Nanobody changes at the surface of RsfS

The target is ribosomal silencing factor RsfS from Bacteroidales: MDIAKKELETIAMAMLDKRAKNVISLDLRKIGTAIADYFVICNADSTTNVAAICDNIEKEMEEKCGRSVVRMQGKENAFWVIMDYADIVIHIFQTQYREFYRLEDLWADAVKTDYKDDEPDGE

The starting binder is a nanobody: QLQLVESGGGLVQAGGSMRLSCAASGSISGAIMGWHRQAPGKQRELVAAIPGDRILYDDSVKGRFTISRDNTKNTVYLQMNSLKVEDTAVYYCARLRYRDYELDEYWGQGTQVTVSS

The predicted pose of the binder on its target:
């Protein structure tokens, strides 16, 4: 399995397990000014749930991928949490904050993948 | 480090008005400036934010509160009208700027707003 694909799926599933909304990844590798290879983005309606999503991602990335976050910002107040794994940067927003920043609009040329838990895999 | 200092809080009767100010020790250009509040025993919640040419209000304050900014004075204001007892909280000014894959997040010390019936 492609290591990046496994890691992106691990992050997305950890988000969905905690009821994250609007879970997407952006493949930035074809964008010449981007430093990270991927963004993974989601939101939740409460800061308690934003923090819970962050905790679950840390746990699942360590257990399934053997990776620890390099740098984490914003978790204390949990309106916008950034989990930096160097090649993958994770953005977890409180819902109102996501509407502000429109990160996917700034990176409109990125290849976007949507993650949904209500569409069964393997039909 | 950048500092944010709130002022203008205090006691006010329901139906009254109050204006909060947040003075920054450095530039606020290019940053999201916002007001949040926290009532006893509750989570801190967004009240209003001004992330450039857009303004966001929580539904509970729409039509009553107005956020504004003065970049030349590095100051953000919250005009609060038609105040209700449920607006009682500590109000915090926040500055967030995402740049170079880094979030700079600063908060003020808070100012108490108490609305009496």
């Amino acid at each position: 399995m492609d290591i990046a694909k496994k890691e992106l799926e691990t992050i997305a599933m950890a988000m969905l397990d905690k009821r994250a909304k609007n879970v997407i990844s952006l493949d930035l590798r074809k964008i010449g000014t981007a430093i990270a290879d991927y963004f993974v983005i989601c939101n939740a309606d409460s800061t308690t749930n934003v923090a819970a999503i962050c905790d679950n991602i840390e746990k699942e990335m360590e257990e399934k991928c053997g990776r620890s976050v390099v740098r984490m910002q914003g978790k204390e107040n949990a309106f916008w949490v950034i989990m930096d794994y160097a090649d993958i940067v994770i953005h977890i927003f409180q819902t109102q904050y996501r509407e502000f920043y429109r990160l996917e609009d700034l990176w409109a040329d990125a290849v976007k993948t949507d993650y949904k838990d209500d569409e069964p895999d393997g039909e | 480090q950048l500092q944010l200092v709130e002022s203008g809080g205090g006691l006010v009767q329901a139906g009254g008005s109050m204006r909060l100010s947040c003075a920054a020790s450095g530039s606020i250009s290019g940053a999201i400036m916002g007001w949040h509040r926290q009532a006893p025993g509750k989570q801190r919640e967004l009240v209003a934010a001004i992330p450039g040419d857009r303004i966001l209000y929580d539904d509970s304050v729409k039509g009553r509160f107005t956020i504004s900014r003065d970049n030349t004075k590095n100051t953000v204001y919250l005009q609060m009208n038609s105040l209700k007892v449920e607006d009682t909280a500590v109000y915090y000014c926040a500055r967030l700027r995402y740049r170079d894959y880094e979030l700079d997040e600063y908060w003020g010390q808070g100012t108490q707003v108490t609305v009496s019936s």

The site spans target strand residues including F39, R71, Q73, W80 and I82, loop residues including I35, N77 and F79, and a helical stretch bearing Q96, Y97, F100 and Y101. The binder's CDR1 and CDR2 meet the helical stretch, CDR3 lies across the strands, and the framework adds contacts around target F79 and Y97. Numbering is sequential along each chain, not by an antibody scheme. All structures and effects here are computed predictions, not measurements. Each variant is made from, and compared with, the best design so far, called the template.

Variant 1 changes R to L at position 54 in CDR2. The arginine hydrogen-bonds to the backbone of target E99 and rests against the like-charged target R102. Modeling suggests that the binder retains about the same affinity, and the template stays. Leucine finds no lasting contact, so relief of repulsion may offset the lost bond.

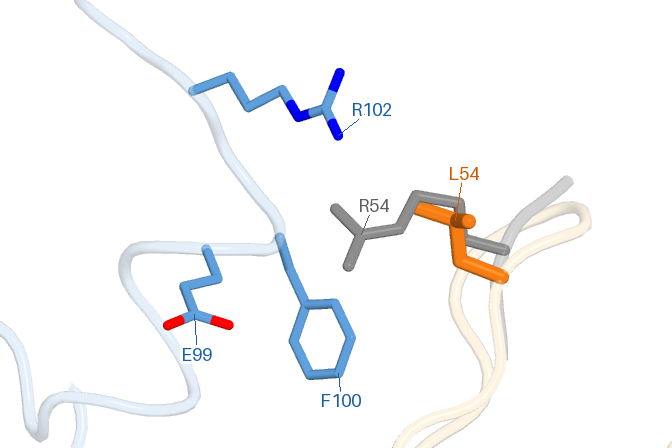
R to L at position 54 near target E99, F100 and R102, with the old side chain gray, the new one orange and target residues blue. These views use one predicted model apiece and draw its polar contacts as dashes; the text counts only contacts that most of the models share.

Variant 2 changes E to Y at position 102 in CDR3, where glutamate forms a salt bridge with target R71. In predicted binding, the advantage goes to the template. The variant cannot be placed reliably, but loss of the charge pair is a plausible cause.

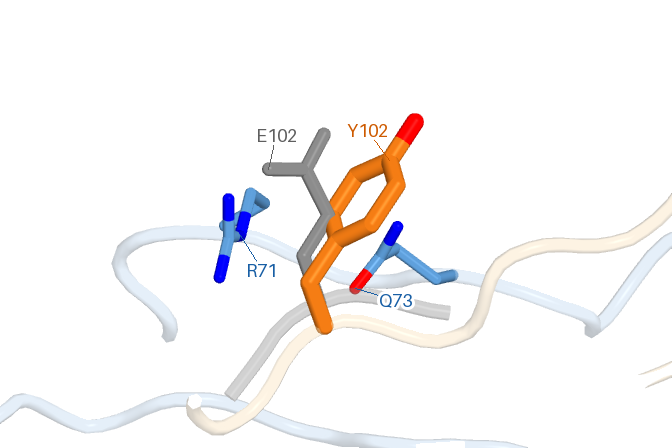
E to Y at position 102, with target R71 and Q73.

Variant 3 changes E to L at position 102, replacing the same partner of target R71. Predicted affinity moves downward, again with an uncertain binding arrangement. Neither an aromatic nor an aliphatic side chain substitutes for glutamate, which suggests that its charge matters.

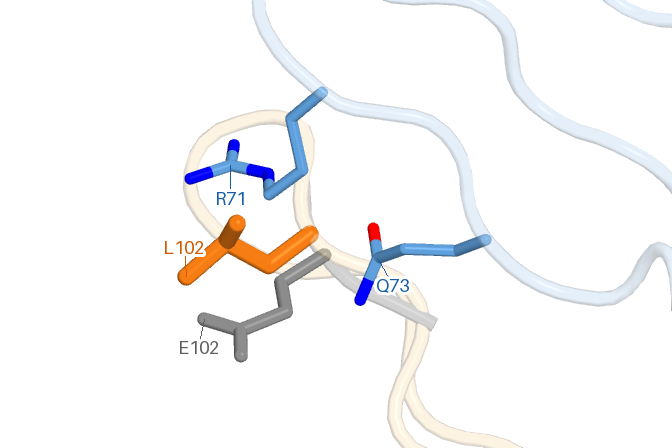
E to L at position 102, with target R71 and Q73.

Variant 4 changes L to F at position 56 in CDR2, where leucine lies against target Q96 and F100. Modeling suggests a large gain in affinity, and this becomes the template. Phenylalanine keeps both partners, and binder L46 now also reaches target F100. The broad ring probably fits this aromatic patch more fully.

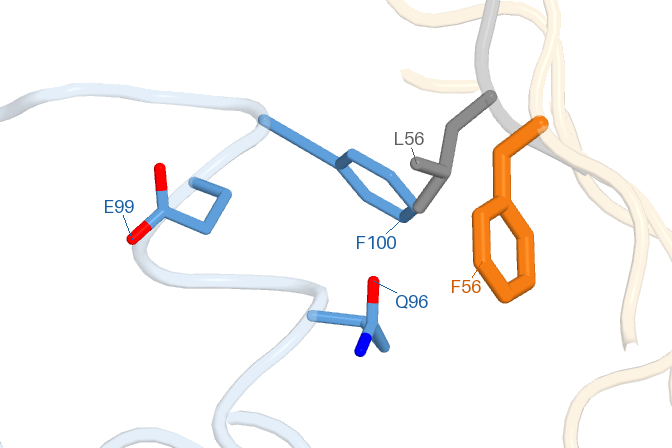
L to F at position 56, with target Q96, E99 and F100.

Variant 5 changes R to Q at position 54, where arginine still bonds to the target E99 backbone near target R102. Predicted binding is roughly a tie, so the template stays. Glutamine only grazes R102, and giving up both the bond and the repulsion may again balance out.

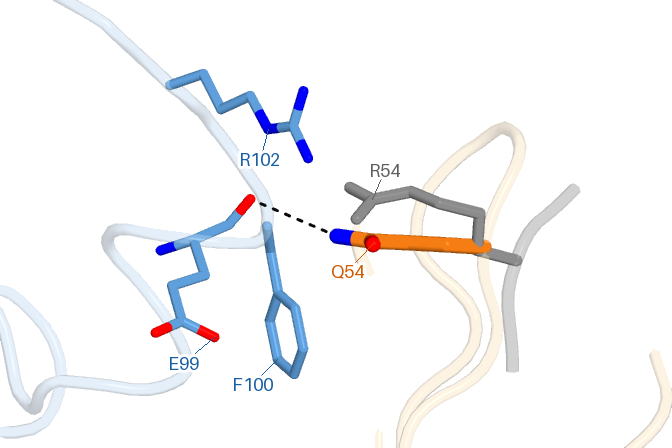
R to Q at position 54, with target E99, F100 and R102.

Variant 6 changes I to W at position 32 in CDR1. Isoleucine nestles among target Y97, F100 and Y101. Predicted affinity moves sharply downward. Tryptophan keeps only Y97, probably because its rigid double ring is too large to settle among the three aromatics.

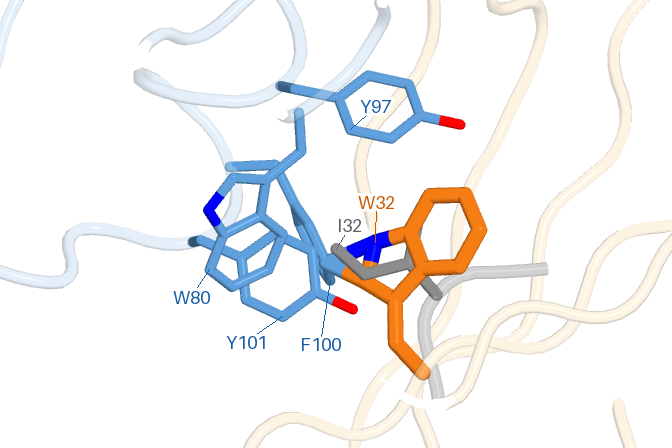
I to W at position 32, with target W80, Y97, F100 and Y101.

Variant 7 changes F to I at position 56, replacing the ring that meets target Q96 and F100. Modeling suggests a large loss of affinity. Isoleucine touches target E99 and F100 but leaves Q96. Binder D58 gains a hydrogen bond to Q96 and binder R44 reaches target F79, yet these apparently cannot replace the flat ring.

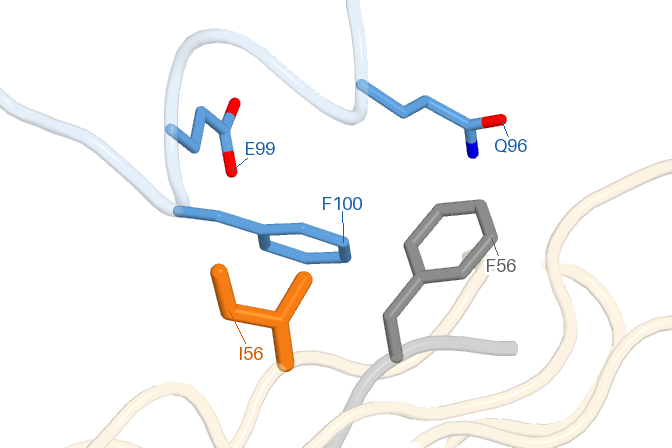
F to I at position 56, with target Q96, E99 and F100.

Variant 8 changes F to A at position 56, at the same contact with target Q96 and F100. The template has a large advantage in predicted binding. Alanine touches only F100, and the interface rearranges: binder I32 leaves target F100 and binder Q43 loses its bond to target T48, while binder R44, P51 and D58 gain contacts. The ring may help seat the binder as a whole.

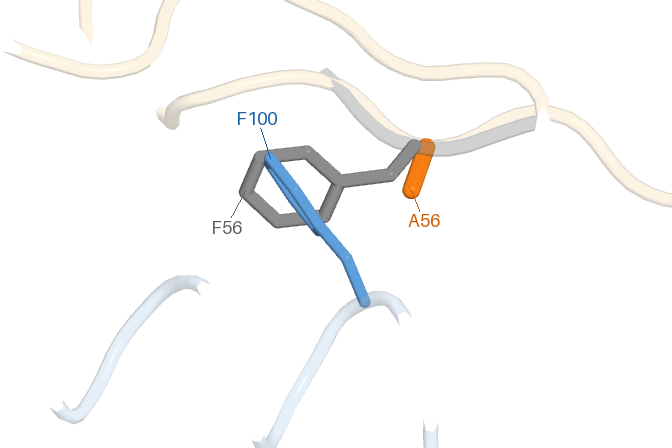
F to A at position 56, with target F100 and the old binder laid onto the new pose.

Variant 9 changes R to E at position 54, reversing the charge beside target R102 and removing the donor to the target E99 backbone. Predicted affinity hardly moves, and arginine stays. Glutamate does form a salt bridge with R102, but this may simply trade one polar interaction for another.

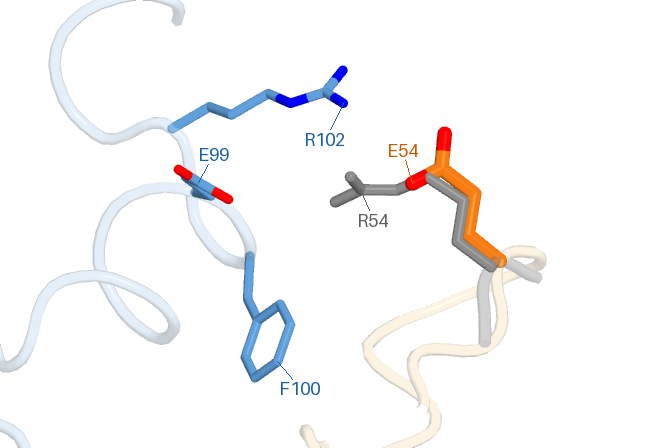
R to E at position 54, with target E99, F100 and R102.

Variant 10 changes Y to G at position 98 in CDR3. Tyrosine sits among target W80, I82, H91, Y101 and L103, and its backbone bonds to that Y101. Modeling suggests that the binder loses much of its affinity. Glycine merely brushes target W80 and Y101. Despite some new contacts elsewhere, binder E102 loses its salt bridge and binder L103 leaves target W80, so the tyrosine likely both fills a hydrophobic hollow and steadies the loop.

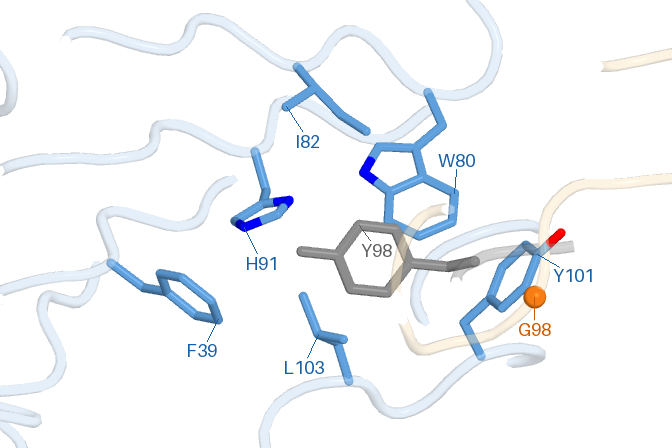
Y to G at position 98, with target W80, I82, H91, Y101 and L103.

Variant 11 changes Y to V at position 101 in the binder's CDR3, where tyrosine leans on target I35 and F39. The advantage in predicted binding goes to the variant, which becomes the template. Valine meets target I35 and V89. Binder D100 also reaches I35, binder R54 touches target R102, and binder D58 bonds to target Q96. A compact nonpolar group may let the loop sit more comfortably.

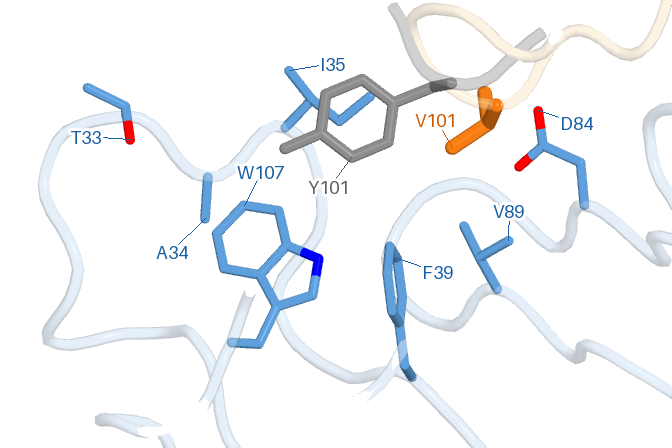
Y to V at position 101, with target residues including I35, F39, D84 and V89.

Variant 12 changes F to V at position 56, opposite target Q96 and F100. Predicted affinity falls steeply. No dependable arrangement emerges to explain this, though it agrees with the other aliphatic residues here, all of which trail phenylalanine.

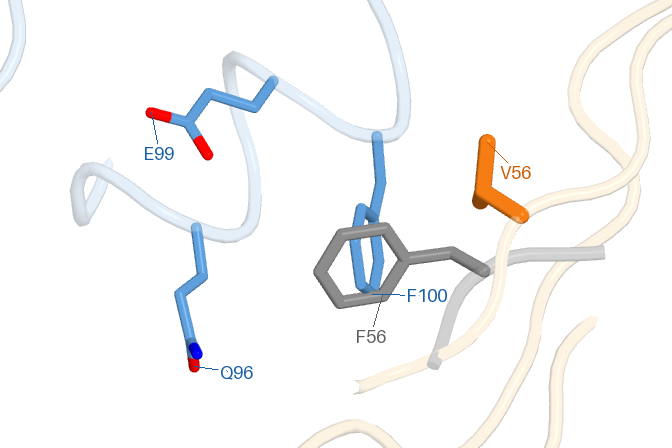
F to V at position 56, with target Q96, E99 and F100.

Variant 13 changes P to Y at position 51 in CDR2, where proline touches target F100. Modeling suggests that the binder gains affinity, and the change is carried forward. Tyrosine spans target F100 and Y101. Binder R54 now lies against F100 and binder L96 against target W80, while binder L46 leaves F100 and binder D100 leaves target I35. Wider coverage of the aromatic pair is the likely benefit.

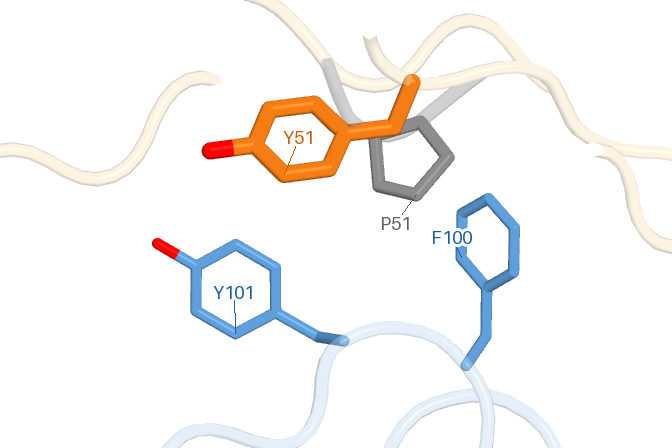
P to Y at position 51, with target F100 and Y101.

Variant 14 changes L to V at position 103 in the binder's CDR3. Leucine rests on target W80 and bonds through its backbone to target Q73. Predicted binding strongly favors the template. Valine keeps both interactions and adds target I82, while binder L96 loses W80 and binder D100 regains target I35. These contacts do not readily explain so large a drop.

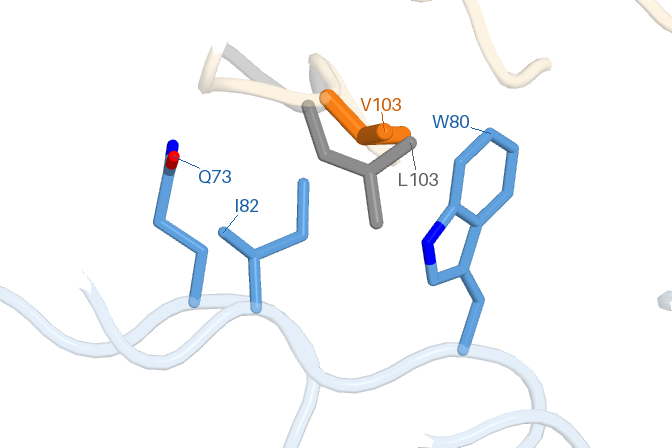
L to V at position 103, with target Q73, W80 and I82.

Variant 15 changes E to A at position 105 in CDR3, where glutamate hydrogen-bonds to target N77. Expected affinity moves far downward, and the binder's placement becomes uncertain. Alanine's side chain cannot make that bond, which may secure this end of the loop.

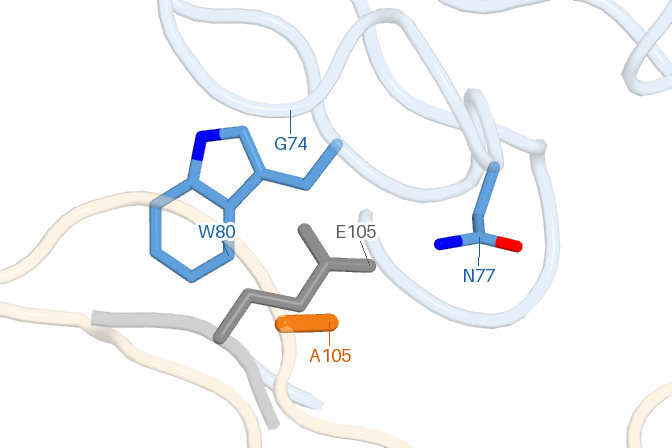
E to A at position 105, with target G74, N77 and W80 and the variant laid onto the earlier design's pose.

Variant 16 changes R to V at position 54. In this template, arginine bonds to the backbone of target F100 and Y101 and lies along F100, still near target R102. Modeling suggests a large loss of affinity. Valine keeps only the nonpolar contact with F100. The earlier ties here predate binder Y51, so arginine may matter more with its new bonds, although valine itself could be a poor fit.

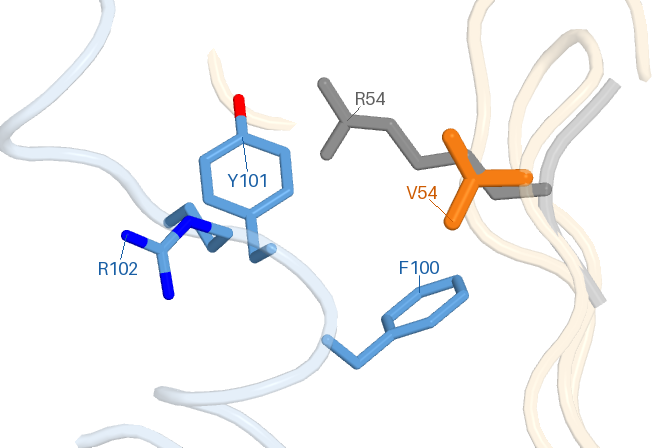
R to V at position 54, with target F100, Y101 and R102.

The best design is variant 13, which combines L to F at position 56, Y to V at position 101 and P to Y at position 51. Its predicted binding is far better than that of the start, and its interface is modeled with confidence.

Its sequence is: QLQLVESGGGLVQAGGSMRLSCAASGSISGAIMGWHRQAPGKQRELVAAIYGDRIFYDDSVKGRFTISRDNTKNTVYLQMNSLKVEDTAVYYCARLRYRDVELDEYWGQGTQVTVSS

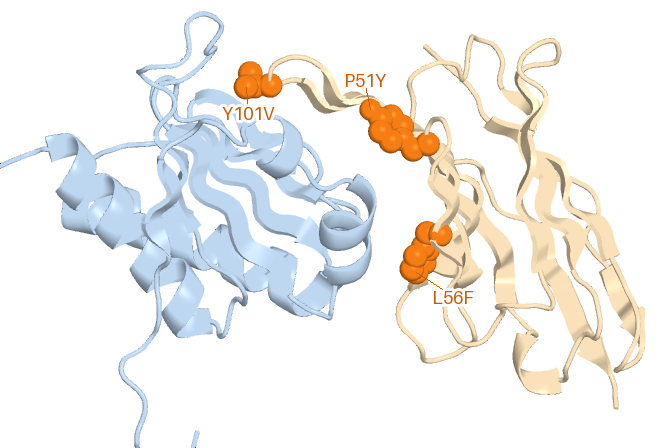
The final complex, with the target pale blue, the binder pale orange and side chains that differ from the start as orange spheres.

For this target, the predictions favor aromatic rings at binder positions 51 and 56 around target F100, with the modestly sized I32 alongside. In CDR3 they favor tyrosine at 98 against target W80 and its neighbors, compact valine at 101 toward target I35 and V89, and leucine at 103. The preferred polar partners are glutamate at 102 for target R71, glutamate at 105 for target N77 and, once binder Y51 is present, arginine at 54 for the target backbone.

The predictions argue against aliphatic residues at binder position 56, tryptophan at 32, glycine at 98, and valine at 103 or, alongside Y51, at 54. They also disfavor trading either glutamate for the uncharged side chains tried.